The starting design was an antibody Fv modelled against PurS, a subunit of phosphoribosylformylglycinamidine synthase, from an unclassified Candidatus Omnitrophota bacterium.

Target sequence: MRAHVYVTLKPGLLDAQGKTIKSALESLGFKGVKEVRVGKYLELDLNHGGTKAAKRDVARMCQKLLANPVVETYQIAIDQR

Starting design: VH: QVQLVQSGAEVKKPGSSVKVSCKASGGSLRNYVISWVRQAPGQGLEWMGWIVRLLRKTNYAQKFQGRVIITADESSNTAYMELNSLKSEDTAVYYCAKGASDDDDDPNVVEFTALDIWGQGTMVTVSS VL: DIVLTQTPLSLPVSLGDQASISCRSSQSLDGSNGNASLHWYLQKPGQSPKLLIYKASDRASGVPDRFSGSGSGTDFTLKISRVEAEDLGVYFCSQMTFKEPTTFGAGTKLELK

Heavy- and light-chain residues carry the prefixes H: and L:, unprefixed residues belong to the target, and numbering is sequential along each chain. The structures and binding effects here are model predictions, and experiments might show otherwise.

CDR-H3 lay along a target strand, with H:Asn108, H:Val110 and H:Phe112 making backbone hydrogen bonds to Ile76 and Ile78. On the neighbouring helix, H:Asp102 met Lys52 and H:Glu111 formed a salt bridge with Lys55. CDR-H2 rested on Tyr6 and Gln75. The light chain covered His4 and the tail from Asp79 to Arg81, with CDR-L1 also reaching Met1, His48 and Gly49. Each mutant was compared with the parent sequence, meaning the best design up to that point.

## Mutant 1: L:K99N

L:Lys99, in CDR-L3, lay against His4 and formed a salt bridge with Glu43. In the predictions, L:K99N appeared to have no real effect on binding, and it was not kept. The asparagine only grazed Arg2, His4 and Asp79, and the hydrogen bonds from L:Ser37 and L:Gln95 to Arg81 also disappeared. The salt bridge probably contributed little, as is common where water competes for the charges.

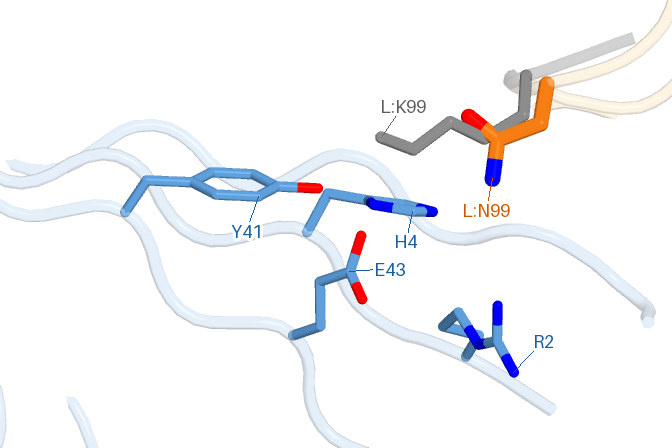
L:K99N near Arg2, His4, Tyr41 and Glu43, with the old side chain in gray, the new one in orange and target residues in blue. Each close-up shows one of several predicted models, with close polar atoms joined by dashes; the text follows the consensus of the predictions, so the two can differ.

## Mutant 2: H:N108M

H:Asn108, in CDR-H3, rested on Tyr74 and bonded backbone to backbone with Ile76. It seemed that H:N108M left predicted affinity where it was, so the parent sequence stood. Methionine preserved both interactions, while H:Asp104 reached Lys52 and the hydrogen bonds to Arg81 again dropped out. This position likely worked mainly through its backbone, which either residue could supply.

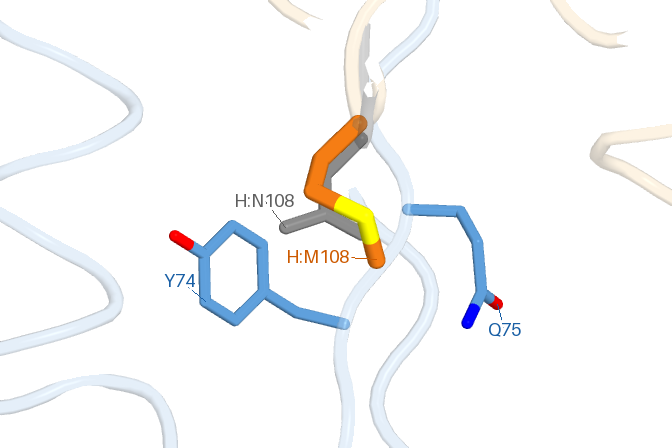
H:N108M beside Tyr74 and Gln75.

## Mutant 3: L:G31T

L:Gly31, in CDR-L1, made only glancing contact with Gln80 and Arg81. With L:G31T, the binder was predicted to hold the target less firmly, and the mutation was dropped. Threonine settled against Gln80, but L:Ser37 lost its hold on Arg81, as did L:Gln95. Those hydrogen bonds had vanished harmlessly before, so crowding or loop strain from a branched side chain may have mattered more.

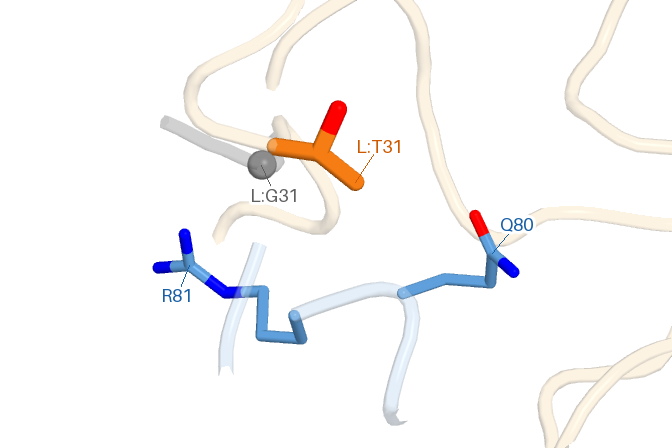
L:G31T beside Gln80 and Arg81.

## Mutant 4: L:N35S

L:Asn35, also in CDR-L1, brushed Gly49 and Gln80. L:N35S left the design an about equally good binder in the model and was not adopted. Serine still skimmed Gln80, suggesting a peripheral position where either small polar residue would do.

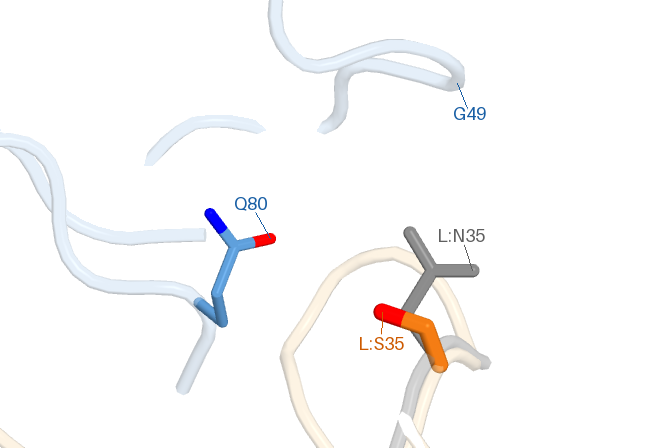
L:N35S near Gly49 and Gln80.

## Mutant 5: L:S37F + L:F98I

L:Ser37, in CDR-L1, touched and hydrogen-bonded to Arg81. L:Phe98, in CDR-L3, covered His4, Tyr6, Ala77 and Asp79, with its backbone bonded to Asp79. The pair appeared to impair predicted binding and was discarded.

L:Phe37 lay against Gln80 and Arg81 but had no hydroxyl to offer, and L:Ile98 retained only His4 and the backbone bond. L:Ser32 gained a backbone bond to Arg81, while L:Gln95 and L:Thr97 let go of it. Either the lost polarity or the reduced coverage could have been responsible.

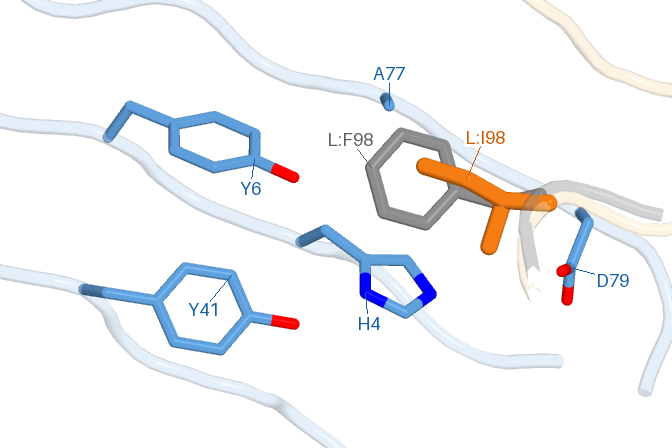
L:F98I among His4, Tyr6, Tyr41, Ala77 and Asp79.

## Mutant 6: L:T97S

L:Thr97, in CDR-L3, pressed against Asp79 and Arg81. It seemed that L:T97S left predicted affinity higher, and this mutant became the parent sequence. Serine touched both residues only lightly. Elsewhere, H:Asp104 met Lys52 and L:Lys99 came near the like-charged Arg2. The contacts offered no clear explanation, though removing a methyl group may have eased the fit around the target's charged tail.

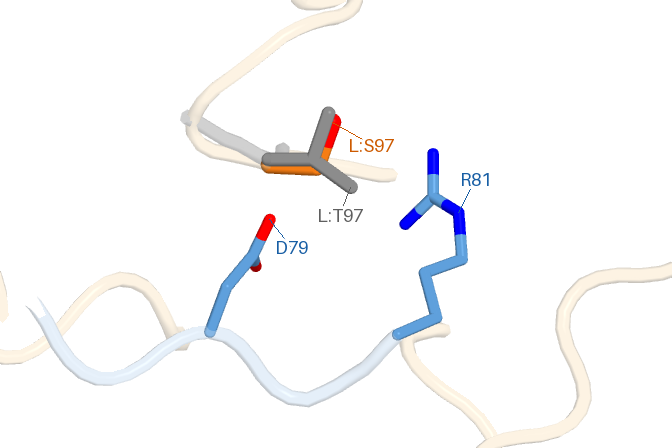
L:T97S beside Asp79 and Arg81.

## Mutant 7: H:L55W + H:T113E

H:Leu55, in CDR-H2, sat on Tyr6 and Gln75, and H:Thr113, in CDR-H3, on Gln80. With both mutations, the binder held the target much less firmly in the model, and neither was kept.

Tryptophan left Tyr6 to lie over Gln75, Ile76 and Ala77, and glutamate hydrogen-bonded to Gln80. H:Leu54 lost Gln75, and H:Asp104 lost Lys52 and Lys55, although H:Asp105 and H:Asp106 found new partners. The large indole may have crowded the strand that CDR-H3 paired with, but its effect could not be separated from the glutamate's.

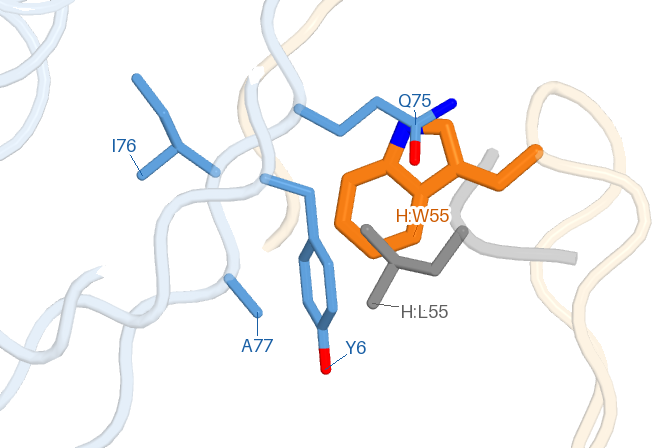
H:L55W near Tyr6, Gln75, Ile76 and Ala77.

## Mutant 8: L:S37V

In the parent sequence, L:Ser37 touched Gln80 and Arg81 and hydrogen-bonded to the latter. L:S37V left the design a far weaker predicted binder and was rejected. Valine touched the same residues without the bond, while L:Gln95 lost Arg81 and H:Thr113 lost Gln80. Together with mutant 5, this suggested that a larger, nonpolar side chain fitted poorly against the polar tail.

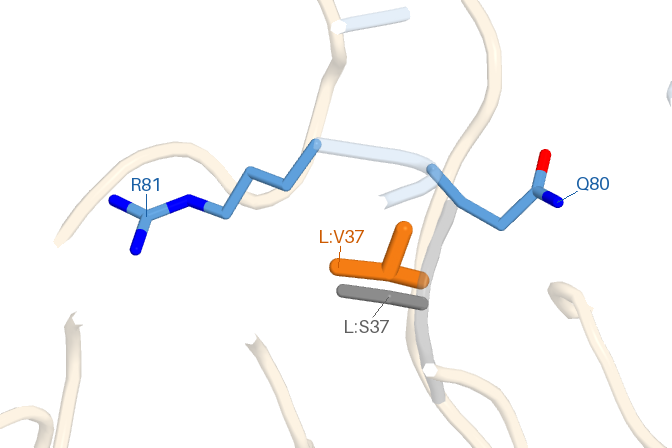
L:S37V beside Gln80 and Arg81.

## Mutant 9: H:E111W + L:K55Y

H:Glu111, in CDR-H3, lay against Thr51 and formed a salt bridge with the target's Lys55. L:Lys55, in CDR-L2, hydrogen-bonded to Thr51 and touched Gln80. The combination appeared to impair modelled binding, so the parent sequence remained.

Tryptophan kept the helix contacts and reached Ile78, but could not pair with a charge; tyrosine kept only Gln80. H:Asp104 took up a salt bridge with Lys55 while losing Lys52. Aromatic packing was probably a poor exchange for polar interactions here, though neither mutation was tested alone.

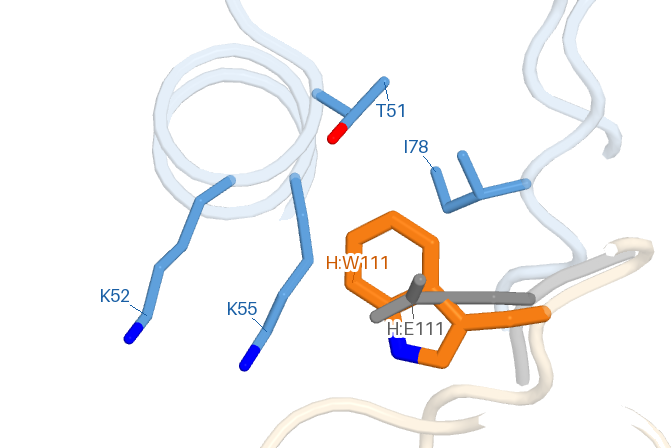
H:E111W among Thr51, Lys52, Lys55 and Ile78.

## Mutant 10: H:S101R + L:G31A

H:Ser101, in CDR-H3, grazed the target's Lys55, and L:Gly31 grazed Met1, Gln80 and Arg81. It seemed that the pair left computed affinity about where it was, and it was not carried forward. Arginine found no lasting partner, and alanine rested on Gln80. H:Asp105 paired with Lys55 as H:Asp104 withdrew from the helix. A methyl group at L:31 was apparently tolerable, unless the arginine masked its cost.

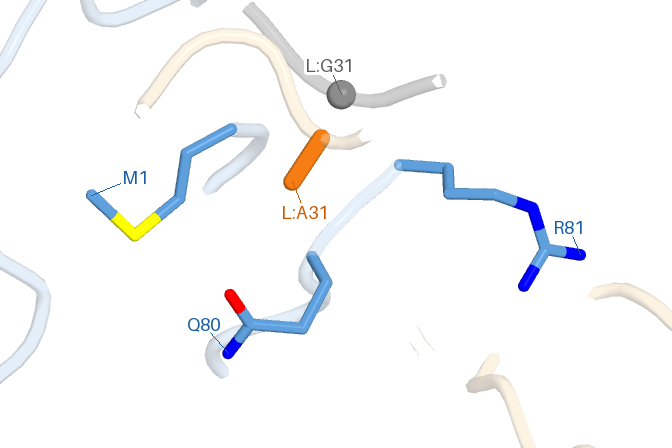
L:G31A near Met1, Gln80 and Arg81.

## Mutant 11: H:V110F

H:Val110 lay in the middle of the paired CDR-H3 strand, bonded through its backbone to Ile76 and Ile78 and resting on Ala77. With H:V110F, the binder was predicted to hold the target far less firmly, and valine stayed. Phenylalanine kept these contacts and added packing on Ile76, but H:Phe112 lost Ala77 and H:Asp104 left the helix. The ring probably displaced its neighbour, whereas compact, strand-favouring valine left room for it.

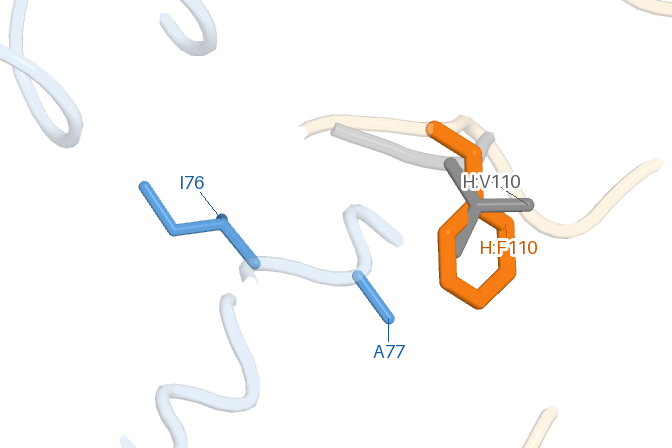
H:V110F beside Ile76 and Ala77.

## Mutant 12: L:M96G + L:K99F

In CDR-L3, L:Met96 lightly touched Asp79 and Arg81, while L:Lys99 lay on His4, paired with Glu43 and sat near Arg2. These mutations left the design a much weaker binder in the model and were dropped.

Glycine made no persistent contact, and phenylalanine kept only His4. Some contacts formed elsewhere, but H:Phe112 lost Asp79 and H:Asp104 lost the helix. Because mutant 1 had tolerated losing the salt bridge, a loop loosened by glycine or a poorly fitting ring seemed a likelier cause.

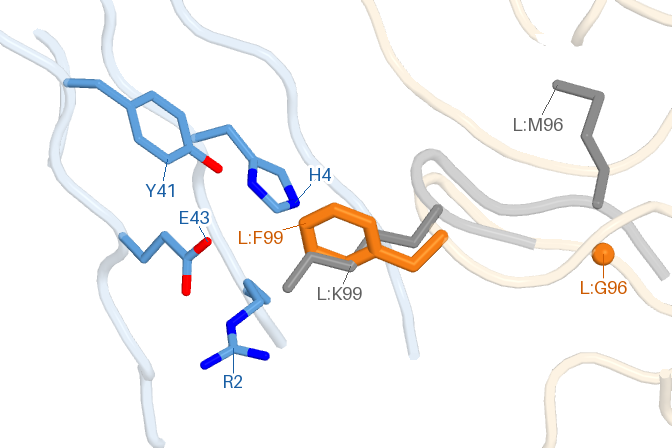
L:M96G + L:K99F, with Arg2, His4, Tyr41 and Glu43.

## Mutant 13: H:Y32K + L:F98M

H:Tyr32, in CDR-H1, had no sustained contact with the target, whereas L:Phe98 spanned His4, Tyr6, Ala77 and Asp79. The pair appeared to improve predicted binding, and both entered the parent sequence.

Lysine likewise stayed off the target. Methionine retained His4 and the backbone bond to Asp79, and H:Asp103 gained a salt bridge with Lys52. The aromatic ring was evidently dispensable in this setting. A more flexible side chain at L:98 or an indirect effect of the lysine on CDR-H3 might have helped, but neither could be credited separately.

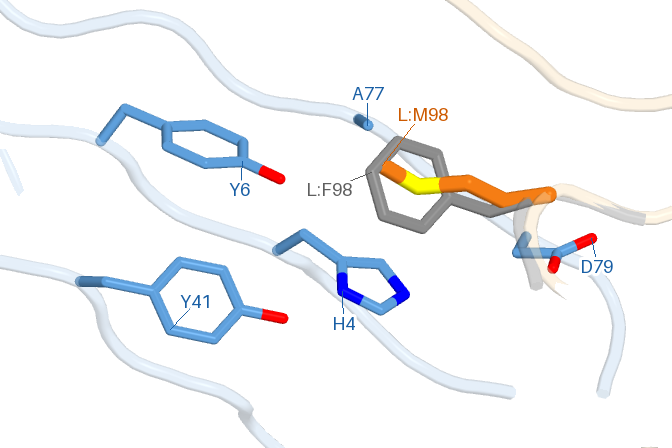
L:F98M among His4, Tyr6, Tyr41, Ala77 and Asp79.

## Mutant 14: H:A100L

H:Ala100, near the base of CDR-H3, had no stable contact with the target. It seemed that H:A100L left predicted affinity higher, and it was carried forward. Leucine made no direct contact either, but the loop's aspartates rearranged: H:Asp104 replaced H:Asp103 in the salt bridge with Lys52, and H:Asp105 paired with Lys55. The larger hydrophobic side chain may have braced the loop, presenting its acidic stretch to the helix lysines.

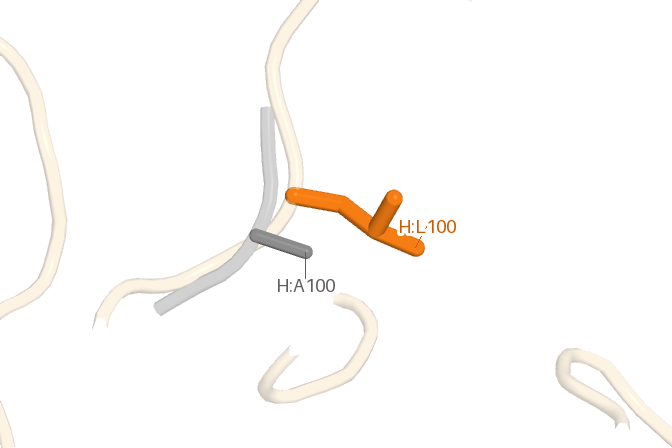
H:A100L, with no target residue close enough to be drawn.

## Mutant 15: L:S32G

L:Ser32, in CDR-L1, hydrogen-bonded to the backbone of Met1. With L:S32G, the binder held the target about as firmly in the model, and the parent sequence was retained. Glycine lost the contact, but L:Gly31 bonded to the Met1 backbone and L:Asn33 to Asn47, which plausibly compensated.

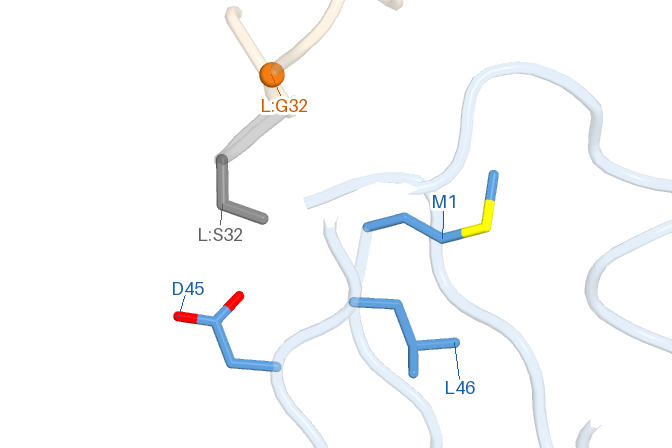
L:S32G near Met1, Asp45 and Leu46.

## Mutant 16: L:G31R

L:Gly31 still only skimmed Met1, Gln80 and Arg81. L:G31R left the design a far weaker predicted binder and was not kept. Arginine packed on Gln80 and Arg81 and hydrogen-bonded to the backbone from Asp79 to Arg81, yet H:Asp105 lost Lys55 and H:Asp106 lost Ala59. Accommodating it may have shifted the target away from CDR-H3. The results with alanine, threonine and arginine were consistent with a tight size limit here.

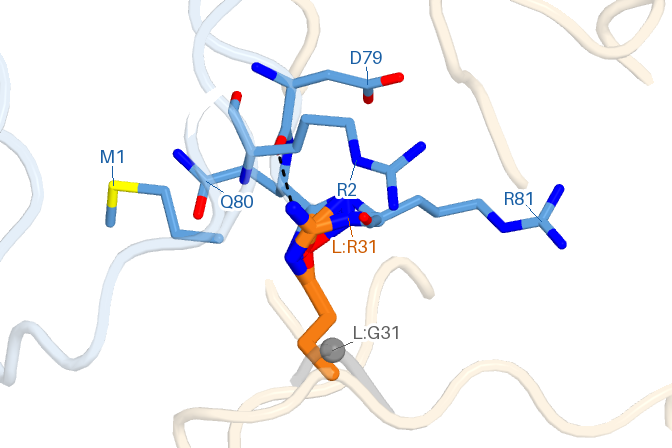
L:G31R among Met1, Arg2, Asp79, Gln80 and Arg81.

## Mutant 17: L:K55R

L:Lys55 hydrogen-bonded to Thr51 and lay against Gln80. L:K55R appeared to have little effect on predicted binding and was not adopted. Arginine preserved those contacts and added hydrogen bonds to Gln80 and the Gly49 backbone. Either long, basic residue seemed adequate, perhaps because the extra bonds merely replaced ones to water.

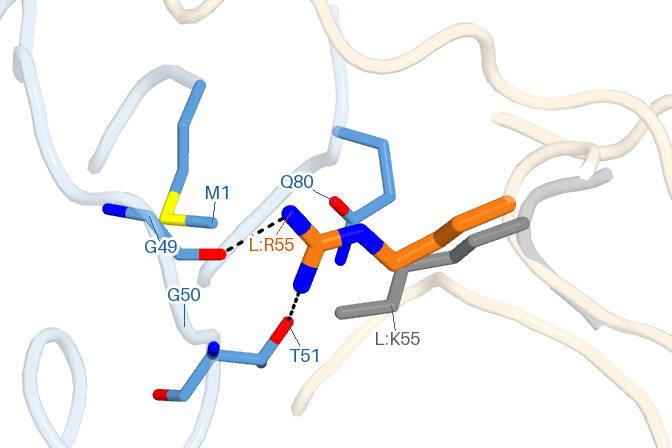
L:K55R near Met1, Gly49, Gly50, Thr51 and Gln80.

## Mutant 18: H:T113Y

H:Thr113 touched and hydrogen-bonded to Gln80. It seemed that H:T113Y left computed affinity lower, so threonine remained. Tyrosine lay against Thr51 and Gln80 without that bond, and the salt bridges from H:Asp104 to Lys52 and H:Asp105 to Lys55 broke. Its bulk may have disturbed the loop's seating on the helix.

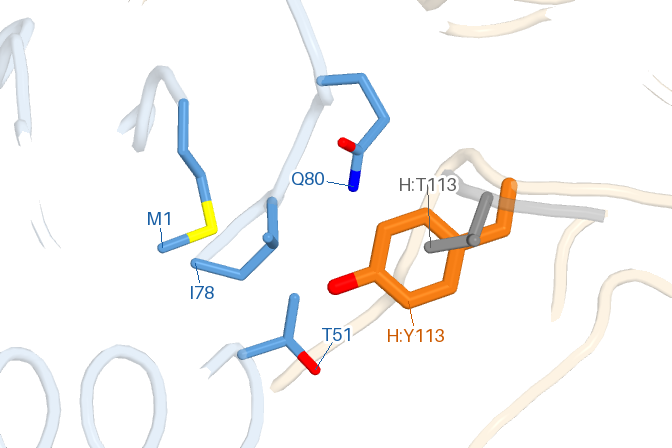
H:T113Y near Met1, Thr51, Ile78 and Gln80.

## The final design

The best design overall was mutant 14, carrying H:Y32K + H:A100L + L:T97S + L:F98M. It was predicted to bind far better than the starting design, with a confidently modelled interface in which L:Met98 also reached Ala77 and Asp79.

Final design: VH: QVQLVQSGAEVKKPGSSVKVSCKASGGSLRNKVISWVRQAPGQGLEWMGWIVRLLRKTNYAQKFQGRVIITADESSNTAYMELNSLKSEDTAVYYCAKGLSDDDDDPNVVEFTALDIWGQGTMVTVSS VL: DIVLTQTPLSLPVSLGDQASISCRSSQSLDGSNGNASLHWYLQKPGQSPKLLIYKASDRASGVPDRFSGSGSGTDFTLKISRVEAEDLGVYFCSQMSMKEPTTFGAGTKLELK

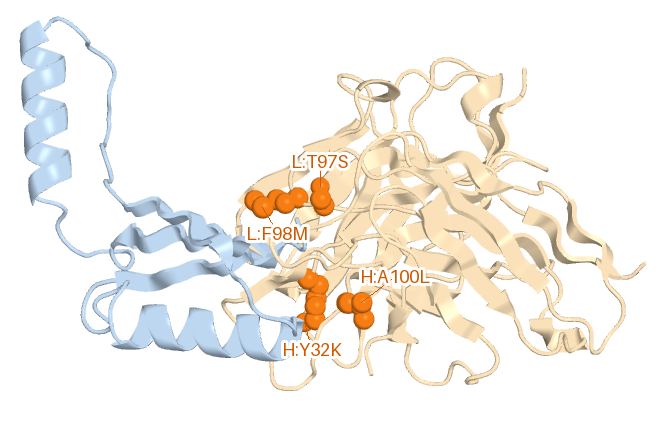
The whole final complex, with the target in pale blue, the binder in pale orange and side chains that differ from the start as orange spheres.

The predictions favoured backbone pairing of H:108, H:110 and H:112 with Ile76 and Ile78, with compact valine at H:110 and latitude at H:108. They also favoured acidic side chains at H:102, H:104, H:105 and H:111 facing Lys52 and Lys55, apparently supported by leucine at H:100. Around Asp79, Gln80 and Arg81, the preference was for small residues: serine at L:37 and L:97, threonine at H:113, and glycine or possibly alanine at L:31. Leucines at H:54 and H:55 and methionine at L:98 supplied nonpolar cover for the sheet, and lysine or arginine served at L:55.

The changes to avoid, by these predictions, were added bulk at L:31, H:110 or H:113 and nonpolar replacements for L:Ser37. Tryptophan at H:55 or H:111 and glycine at L:96 were also suspect, though tested only in pairs. New contacts at a mutated position were a poor guide, and what the model favoured was a fit that kept the strand, helix and tail engaged together.